Mutations in a minibinder against 2-isopropylmalate synthase

The target was the pyruvate carboxyltransferase domain of 2-isopropylmalate synthase from Herbaspirillum seropedicae.

Target sequence: PTWLSTDLRDGNQALFEPMNRERKLRLFHELVRIGFKEIEVGFPAASRIDFETVRHLIDEHLIPDDVTPMVMTQLRADLITETVKSVAGARRVIVHFYNAIAPAWREIVFGMSVPQIITLVEDHIALFRRLTAVHPETEWILQYSPETFCMAELEVSLEVCNAAIRAWDAGPRRRMIINLPTTVEVSTPNVFADQIEWMDRRLERREHLILSVHPHNDRGTAVACAEQAMLAGAQRVEGCLFGNGERSGNVDVVTLALNLYTQGIAPGLDFSDIA

Starting binder sequence: MTIKEFLKSLEEKLDADNYDEYLKKAVKRFSEYVEKHIDEESEAYLWYRFERFMYSAMYKYELKERLR

Backbone model:
Amino acid sequence: PTWLSTDLRDGNQALFEPMNRERKLRLFHELVRIGFKEIEVGFPAASRIDFETVRHLIDEHLIPDDVTPMVMTQLRADLITETVKSVAGARRVIVHFYNAIAPAWREIVFGMSVPQIITLVEDHIALFRRLTAVHPETEWILQYSPETFCMAELEVSLEVCNAAIRAWDAGPRRRMIINLPTTVEVSTPNVFADQIEWMDRRLERREHLILSVHPHNDRGTAVACAEQAMLAGAQRVEGCLFGNGERSGNVDVVTLALNLYTQGIAPGLDFSDIA
Amino acid sequence: MTIKEFLKSLEEKLDADNYDEYLKKAVKRFSEYVEKHIDEESEAYLWYRFERFMYSAMYKYELKERLR
Repeated sequence: PTWLSTDLRDGNQALFEPMNRERKLRLFHELVRIGFKEIEVGFPAASRIDFETVRHLIDEHLIPDDVTPMVMTQLRADLITETVKSVAGARRVIVHFYNAIAPAWREIVFGMSVPQIITLVEDHIALFRRLTAVHPETEWILQYSPETFCMAELEVSLEVCNAAIRAWDAGPRRRMIINLPTTVEVSTPNVFADQIEWMDRRLERREHLILSVHPHNDRGTAVACAEQAMLAGAQRVEGCLFGNGERSGNVDVVTLALNLYTQGIAPGLDFSDIA
Repeated sequence: MTIKEFLKSLEEKLDADNYDEYLKKAVKRFSEYVEKHIDEESEAYLWYRFERFMYSAMYKYELKERLR
């Protein structure tokens, strides 16, 4: 599987004292040494520290050619615009879009129907396409996460994801990641895996997508969820070293990688010197 | 709409529609957090924190509604 480290974003939010730029840069270097090929580096449109960290990595050519940074944004025009500015000049970047889609969020928080949510996603991906078209020197990879996936109707998740896939126009030269988070871990690993398999079999343009999962550990089963999700068709896992993150944390990538190793599968990560 | 305006509107909706006390309390606590941090944090970051703070609260609300 492909591993994405979110230690610099989701993991950082859980720290009593969040990292300054110098510490973020040191951690970035360590994540590269461990072997991560995809690293979430922050939310630059919402944080000056994150913006400056991302600019420093790009301007000083600190990102190896085989490593892809990821930045997060909300579906808001001003934030998407700022996000594109923050990564200007990058060789390759994943830009992560997300929004909550569960019924209670739709009804109570947003006051939006499913068609209105689809329009929101389509309009903002269309904006993103326009903004990135003037930067052909950069390979742009879109990641979409239907947040609250485990609490949402599977058919709604599919419909919104398919709208995102069509709006981005995912294809051989337009790579896309569909990331299915637990957001709050609410089901047993086998139920989560069934949901992943259901999506795997139905997502449009599946051969042009990377199916990703982001398990949280609220029930203490995030590693099992990730393992079963990979068996169900997931190709990528987002997590943290030792399970850092909000509440009970993100999936513990160290444990997950070591579990693969004990099964004879080379994880591609080297934890021999992370102390 | 600013997050302050949104939260005021949400509190009013939750009161008017007699929503679960846990959900009302959670929203009120987050409104208090925003009042303390509005001059220190960006609007985007406060919206992001709202989402993270509310994931558990909204989950519990949905479970109660599904079991009614």

All structures and changes in binding were computational predictions, and none was checked by experiment.

The first mutant, Leu23Ile+Glu43Gly+Phe50Asn+Glu51Tyr, was predicted to bind far more weakly than the starting design, which remained the current lead. Originally, Phe50 in the binder's third helix lay against target Val109 and Glu51 hydrogen-bonded to target Tyr98, while binder Leu23 and Glu43 made only glancing contact. The mutant could not be placed reliably on the target. Losing the hydrophobic ring and the carboxylate plausibly hurt, but no mutation was tested separately.

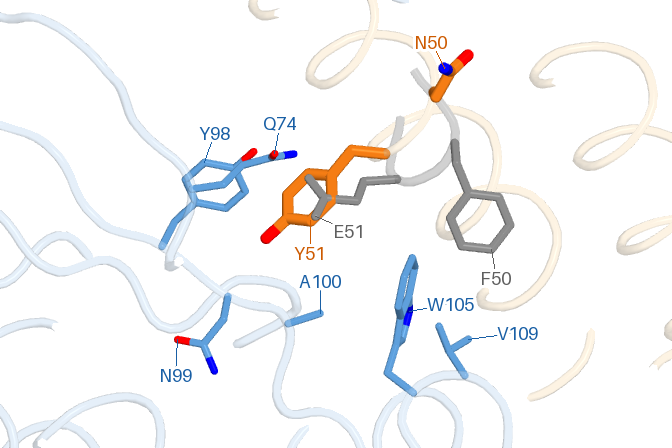
Glu51Tyr and Phe50Asn overlaid on the earlier pose near target Tyr98, Trp105 and Val109, with old side chains gray, new ones orange and target residues blue. Throughout, dashed lines are the polar contacts of just the one model drawn; the text counts only contacts that most of the models share.

Arg66Ile, near the end of helix 3, lowered predicted affinity and was dropped. The arginine had only grazed target Met151, and isoleucine made no lasting contact. Binder Tyr61 and Glu62 both lost their hold on target Ala104, suggesting an indirect cost in how the helix end was seated.

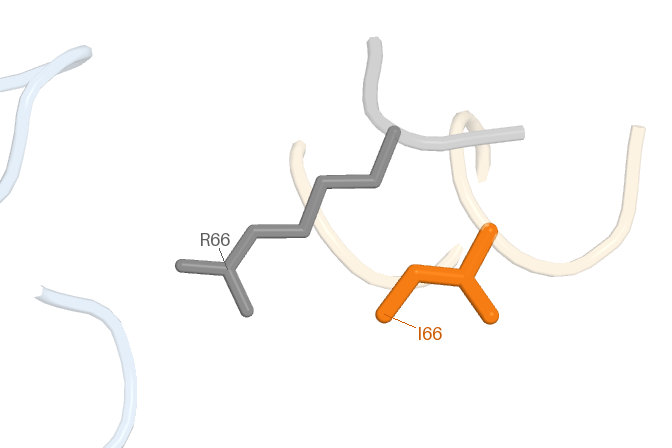
Arg66Ile, with the old binder overlaid on the new pose and no target residue close enough to draw.

For Tyr59Gly, the predicted effect was negative. The tyrosine had reached from helix 3 to target Met151 and Val186, whereas glycine scarcely met Met151, and binder Tyr61 and Glu62 again left target Ala104. Glycine offers no side chain to bury and tends to destabilize helices, and either could have contributed.

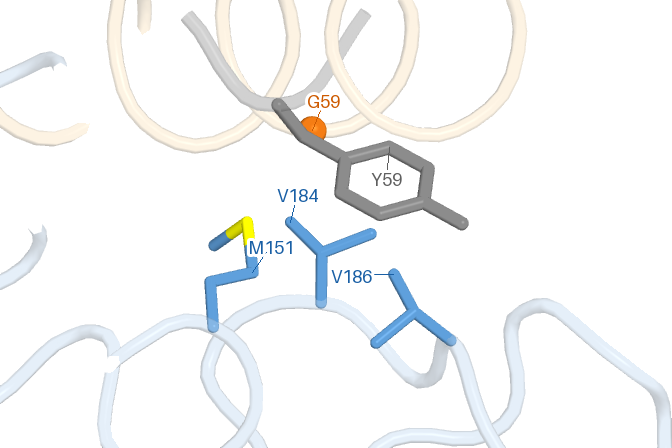
Tyr59Gly beside target Met151, Val184 and Val186.

Tyr59Val was also predicted to bind more weakly than the current lead. Valine kept the contacts with target Met151 and Val186 and added Val184, although binder Tyr61 lost target Ala104. Hydrophobic contact here was apparently not enough, perhaps because a beta-branched residue is poorly suited to a helix.

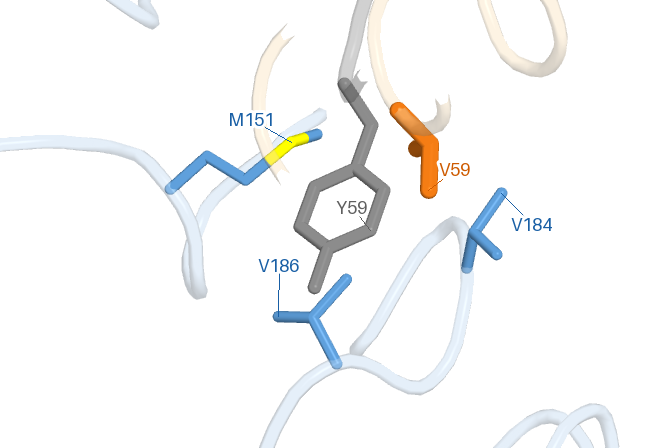
Tyr59Val beside target Met151, Val184 and Val186.

With Ala44Tyr, early in helix 3, predicted affinity fell. Alanine had nestled against target Ala46 and Leu79. Tyrosine kept Leu79 but exchanged Ala46 for target Arg76 and Asp78, hydrogen-bonding to the latter. Farther along, binder Arg52 lost its packing against target Glu246, and binder Tyr61 lost target Ala104 and Ile108, so the bulky ring may have disturbed the fit of the whole helix.

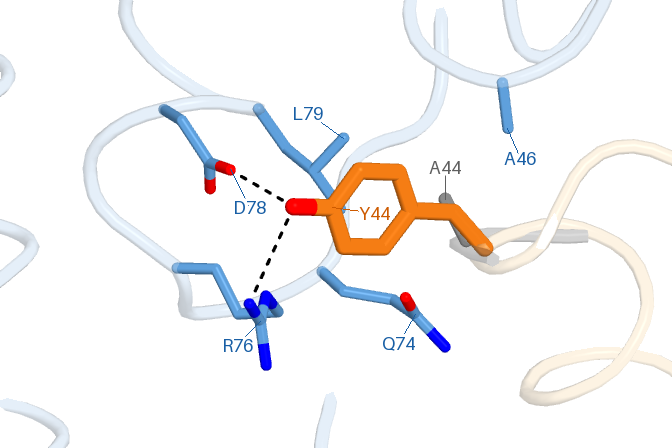
Ala44Tyr among target Ala46, Arg76, Asp78 and Leu79.

Glu62Gln was predicted to bind more tightly and became the current lead. The glutamate, late in helix 3, had touched target Ala104 and hydrogen-bonded to its backbone; glutamine did both with target Val186 instead. The binder shifted, its loop residue Tyr19 moving from target Ile108 to Ala104 and Trp105. A neutral amide can both donate and accept hydrogen bonds and is easier to bury than a carboxylate, which may suit this largely nonpolar patch.

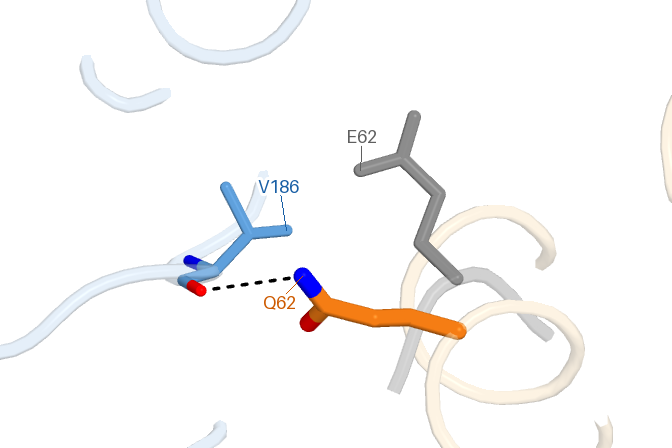
Glu62Gln near target Val186, with the old binder overlaid on the new pose.

Adding Arg52Gln was expected to hurt binding, and the current lead was retained. In the middle of helix 3, the arginine had formed a salt bridge with target Glu147 while lying near the like-charged target Arg9. Glutamine instead rested against target Glu246 and hydrogen-bonded to target Arg247, and the pose changed. In this background, losing the salt bridge may have outweighed relief from repulsion.

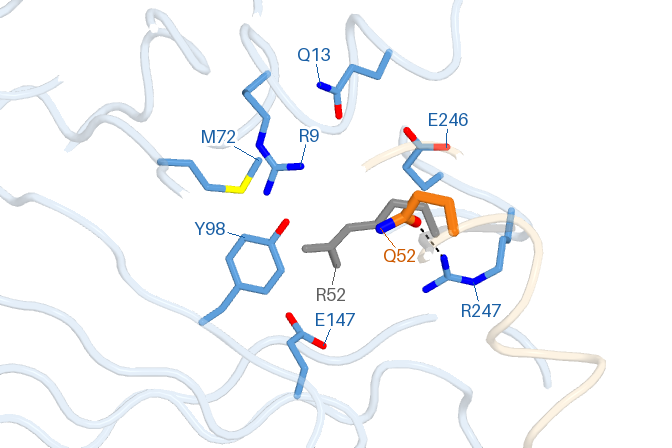
Arg52Gln among target Arg9, Glu147, Glu246 and Arg247.

Ser56Pro raised predicted affinity and joined Glu62Gln in the current lead. Serine had leaned on target Arg247, whereas proline only brushed that residue and target Val184. The binder moved again, restoring the contact of its Phe6 with target Val109 and the hydrogen bond from its Lys13 to the backbone of target Glu107. Proline usually disrupts a helix, and its own contacts did not explain the gain; the repositioning might.

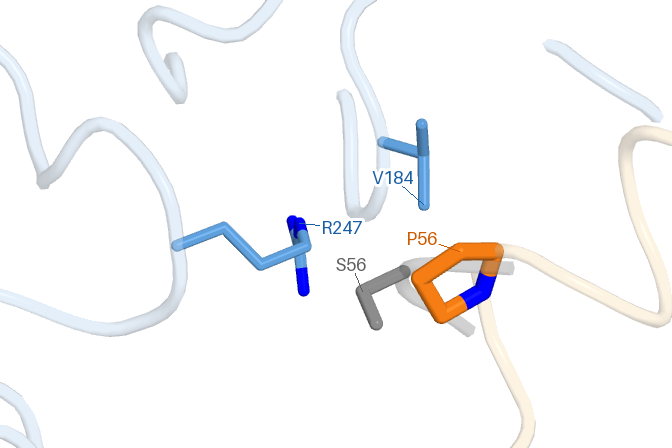
Ser56Pro near target Val184 and Arg247.

Tyr45Met+Tyr55Trp+Pro56Glu+Tyr59Val had a strongly negative predicted effect. Within helix 3, Met45 lost the tyrosine's contact with target Phe43, but Trp55 added target Tyr98 and Glu147, Glu56 formed a salt bridge with target Arg247, and Val59 added target Val184. These additions did not translate into a benefit. The mutant removed the favorable proline and included a valine that had been unfavorable alone, though the blame could not be apportioned.

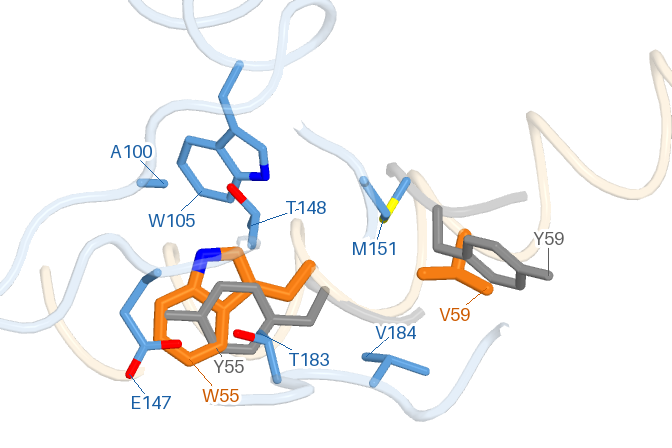
Tyr55Trp and Tyr59Val among target Trp105, Glu147, Met151 and Val184.

Met58Leu left predicted affinity about unchanged and was not kept. Like methionine, leucine at this helix 3 position lay against target Ala104 and Trp105, although it no longer reached target Ile108. Binder Lys13 gained a hydrogen bond to the backbone of that isoleucine. The two similarly sized hydrophobic side chains appeared interchangeable.

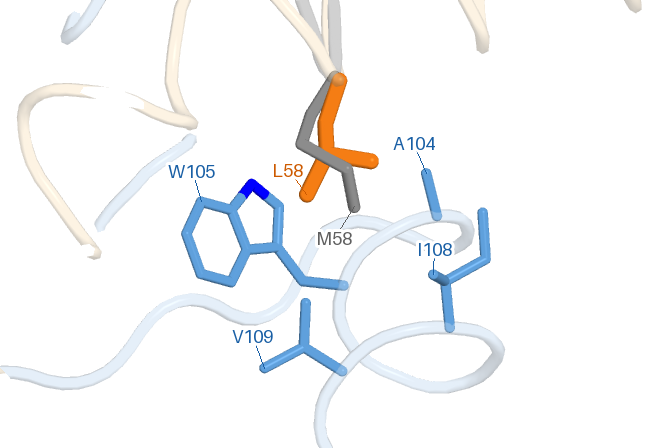
Met58Leu beside target Ala104, Trp105, Ile108 and Val109.

Tyr22Phe+Arg52Gln+Met58Leu+Tyr59Ala was predicted to bind more tightly, and all four mutations entered the current lead. Position 22, in helix 2, had no persistent target contact before or after. Binder Gln52 gave up the arginine's salt bridge, by then with target Glu246, but stayed against that residue, avoided repulsion from target Arg9 and hydrogen-bonded to target Arg247. Binder Leu58 retained target Ala104, Trp105 and Ile108, while binder Ala59 kept target Met151 and traded Val186 for Val184. Alanine favors helices and may have let this one settle closer. No mutation could be credited alone, but the contrast with Arg52Gln by itself suggested that its effect depended on context or was offset by the others.

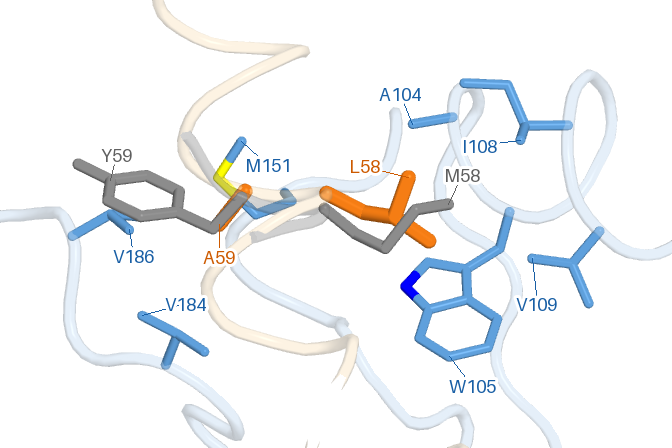
Met58Leu and Tyr59Ala among target Ala104, Trp105, Ile108, Met151 and Val184.

With Leu23Met+Ser42Val+Gln52Trp+Leu58Met, predicted affinity fell sharply. In the loop before helix 3, Val42 still touched target Ala46 but lacked the serine's hydrogen bond to its backbone. Binder Trp52 pressed against the acidic target residues Asp10 and Glu246 and lost the bond to target Arg247. Contacts at binder positions 23 and 58 were unchanged, making the two lost polar side chains the likelier causes.

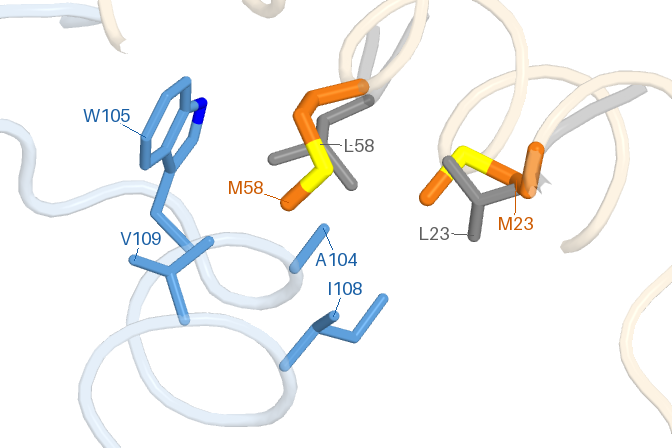
Leu58Met and Leu23Met near target Ala104, Trp105, Ile108 and Val109.

Lys13Ile was expected to hurt binding greatly. From helix 1, the lysine had hydrogen-bonded to the backbone of target Glu107 and Ile108, whereas isoleucine, whose side chain has no donor, found no stable partner. The binder shifted, and its Phe6 and Leu10 came away from target Val109 and Ile108. The lysine therefore seemed to anchor helix 1.

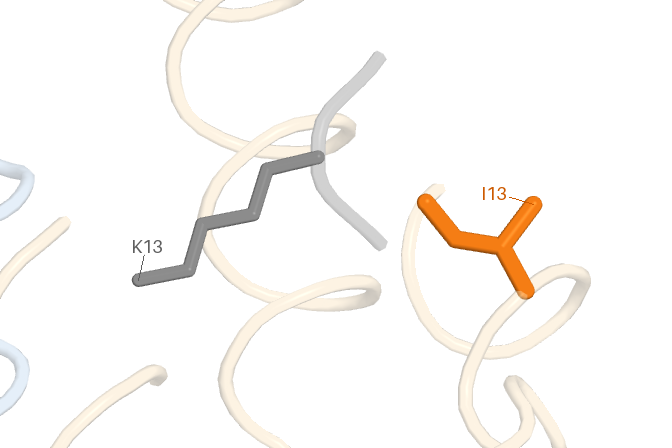
Lys13Ile, with the old binder overlaid on the new pose and no target residue near enough to show.

Gln52Arg+Ala57Val+Leu58Glu+Gln62Tyr was predicted to bind much more weakly. In a shifted pose, binder Arg52 paired with target Glu147 but again lay near target Arg9, while position 57 still had no lasting contact. Binder Glu58 left target Ala104, Trp105 and Ile108 for Met151. Binder Tyr62 touched target Met151 and Val186 without the hydrogen bonds that glutamine made in the current lead to the backbone of target Ala104 and Met151. A charge at a hydrophobic site and the lost bonds were both plausible causes.

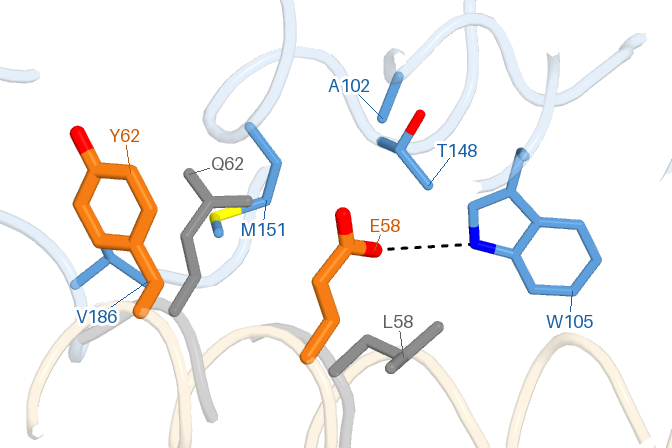
Gln62Tyr and Leu58Glu near target Trp105, Met151 and Val186, with the old binder overlaid on the new pose.

For Asp20Pro+Leu23Ile+Trp47Arg+Ala59Ser, the predicted effect was large and negative. Binder positions 20 and 23 had little or no target contact either way. In helix 3, Trp47 had lain against target Arg76, so arginine put two positive charges together, and the polar Ser59 only skimmed target Trp105, Met151 and Val184. Repulsion and looser packing probably contributed, although effects on the binder's own fold could not be excluded.

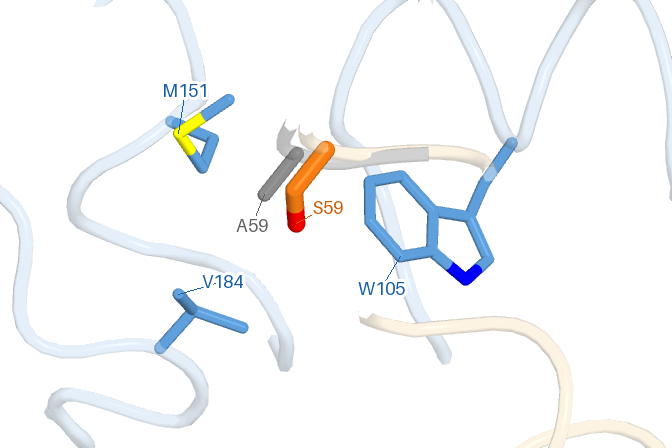
Ala59Ser beside target Trp105, Met151 and Val184.

The best design overall carried Tyr22Phe+Arg52Gln+Ser56Pro+Met58Leu+Tyr59Ala+Glu62Gln. It had a confidently modelled interface and was predicted to bind far more tightly than the starting design.

Final binder sequence: MTIKEFLKSLEEKLDADNYDEFLKKAVKRFSEYVEKHIDEESEAYLWYRFEQFMYPALAKYQLKERLR

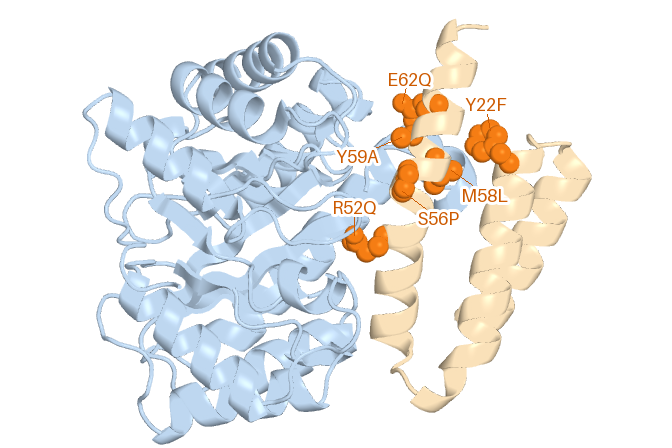
The final complex, with the target pale blue, the binder pale orange and side chains that differ from the start as orange spheres.

The predictions favored a binder whose third helix carried most of the interface. Hydrophobic and aromatic side chains at binder positions 50, 54, 55, 58 and 61, supported by Phe6 and Leu10, covered target Ala104, Trp105, Ile108 and Val109, with leucine or methionine acceptable at 58. Binder Lys13, Ser42 and Gln62 supplied hydrogen bonds to the target backbone. Binder Tyr48, Arg49, Glu51 and Gln52 met the polar region around target Arg9, Gln13, Tyr98, Glu246 and Arg247, though positions 48 and 49 were never varied. Proline was preferred at 56, while Gln52 and Ala59 were favored only as part of a combination.

The predictions disfavored a bulky ring at binder position 44, glycine or valine at 59, and isoleucine at 13 or 66. Less certainly, because the evidence came from combined mutations, they also argued against replacing binder Phe50 or Glu51, removing the hydrogen-bonding groups at 42, 52 or 62, placing an acid at 58, or facing target Arg76 with a positive charge.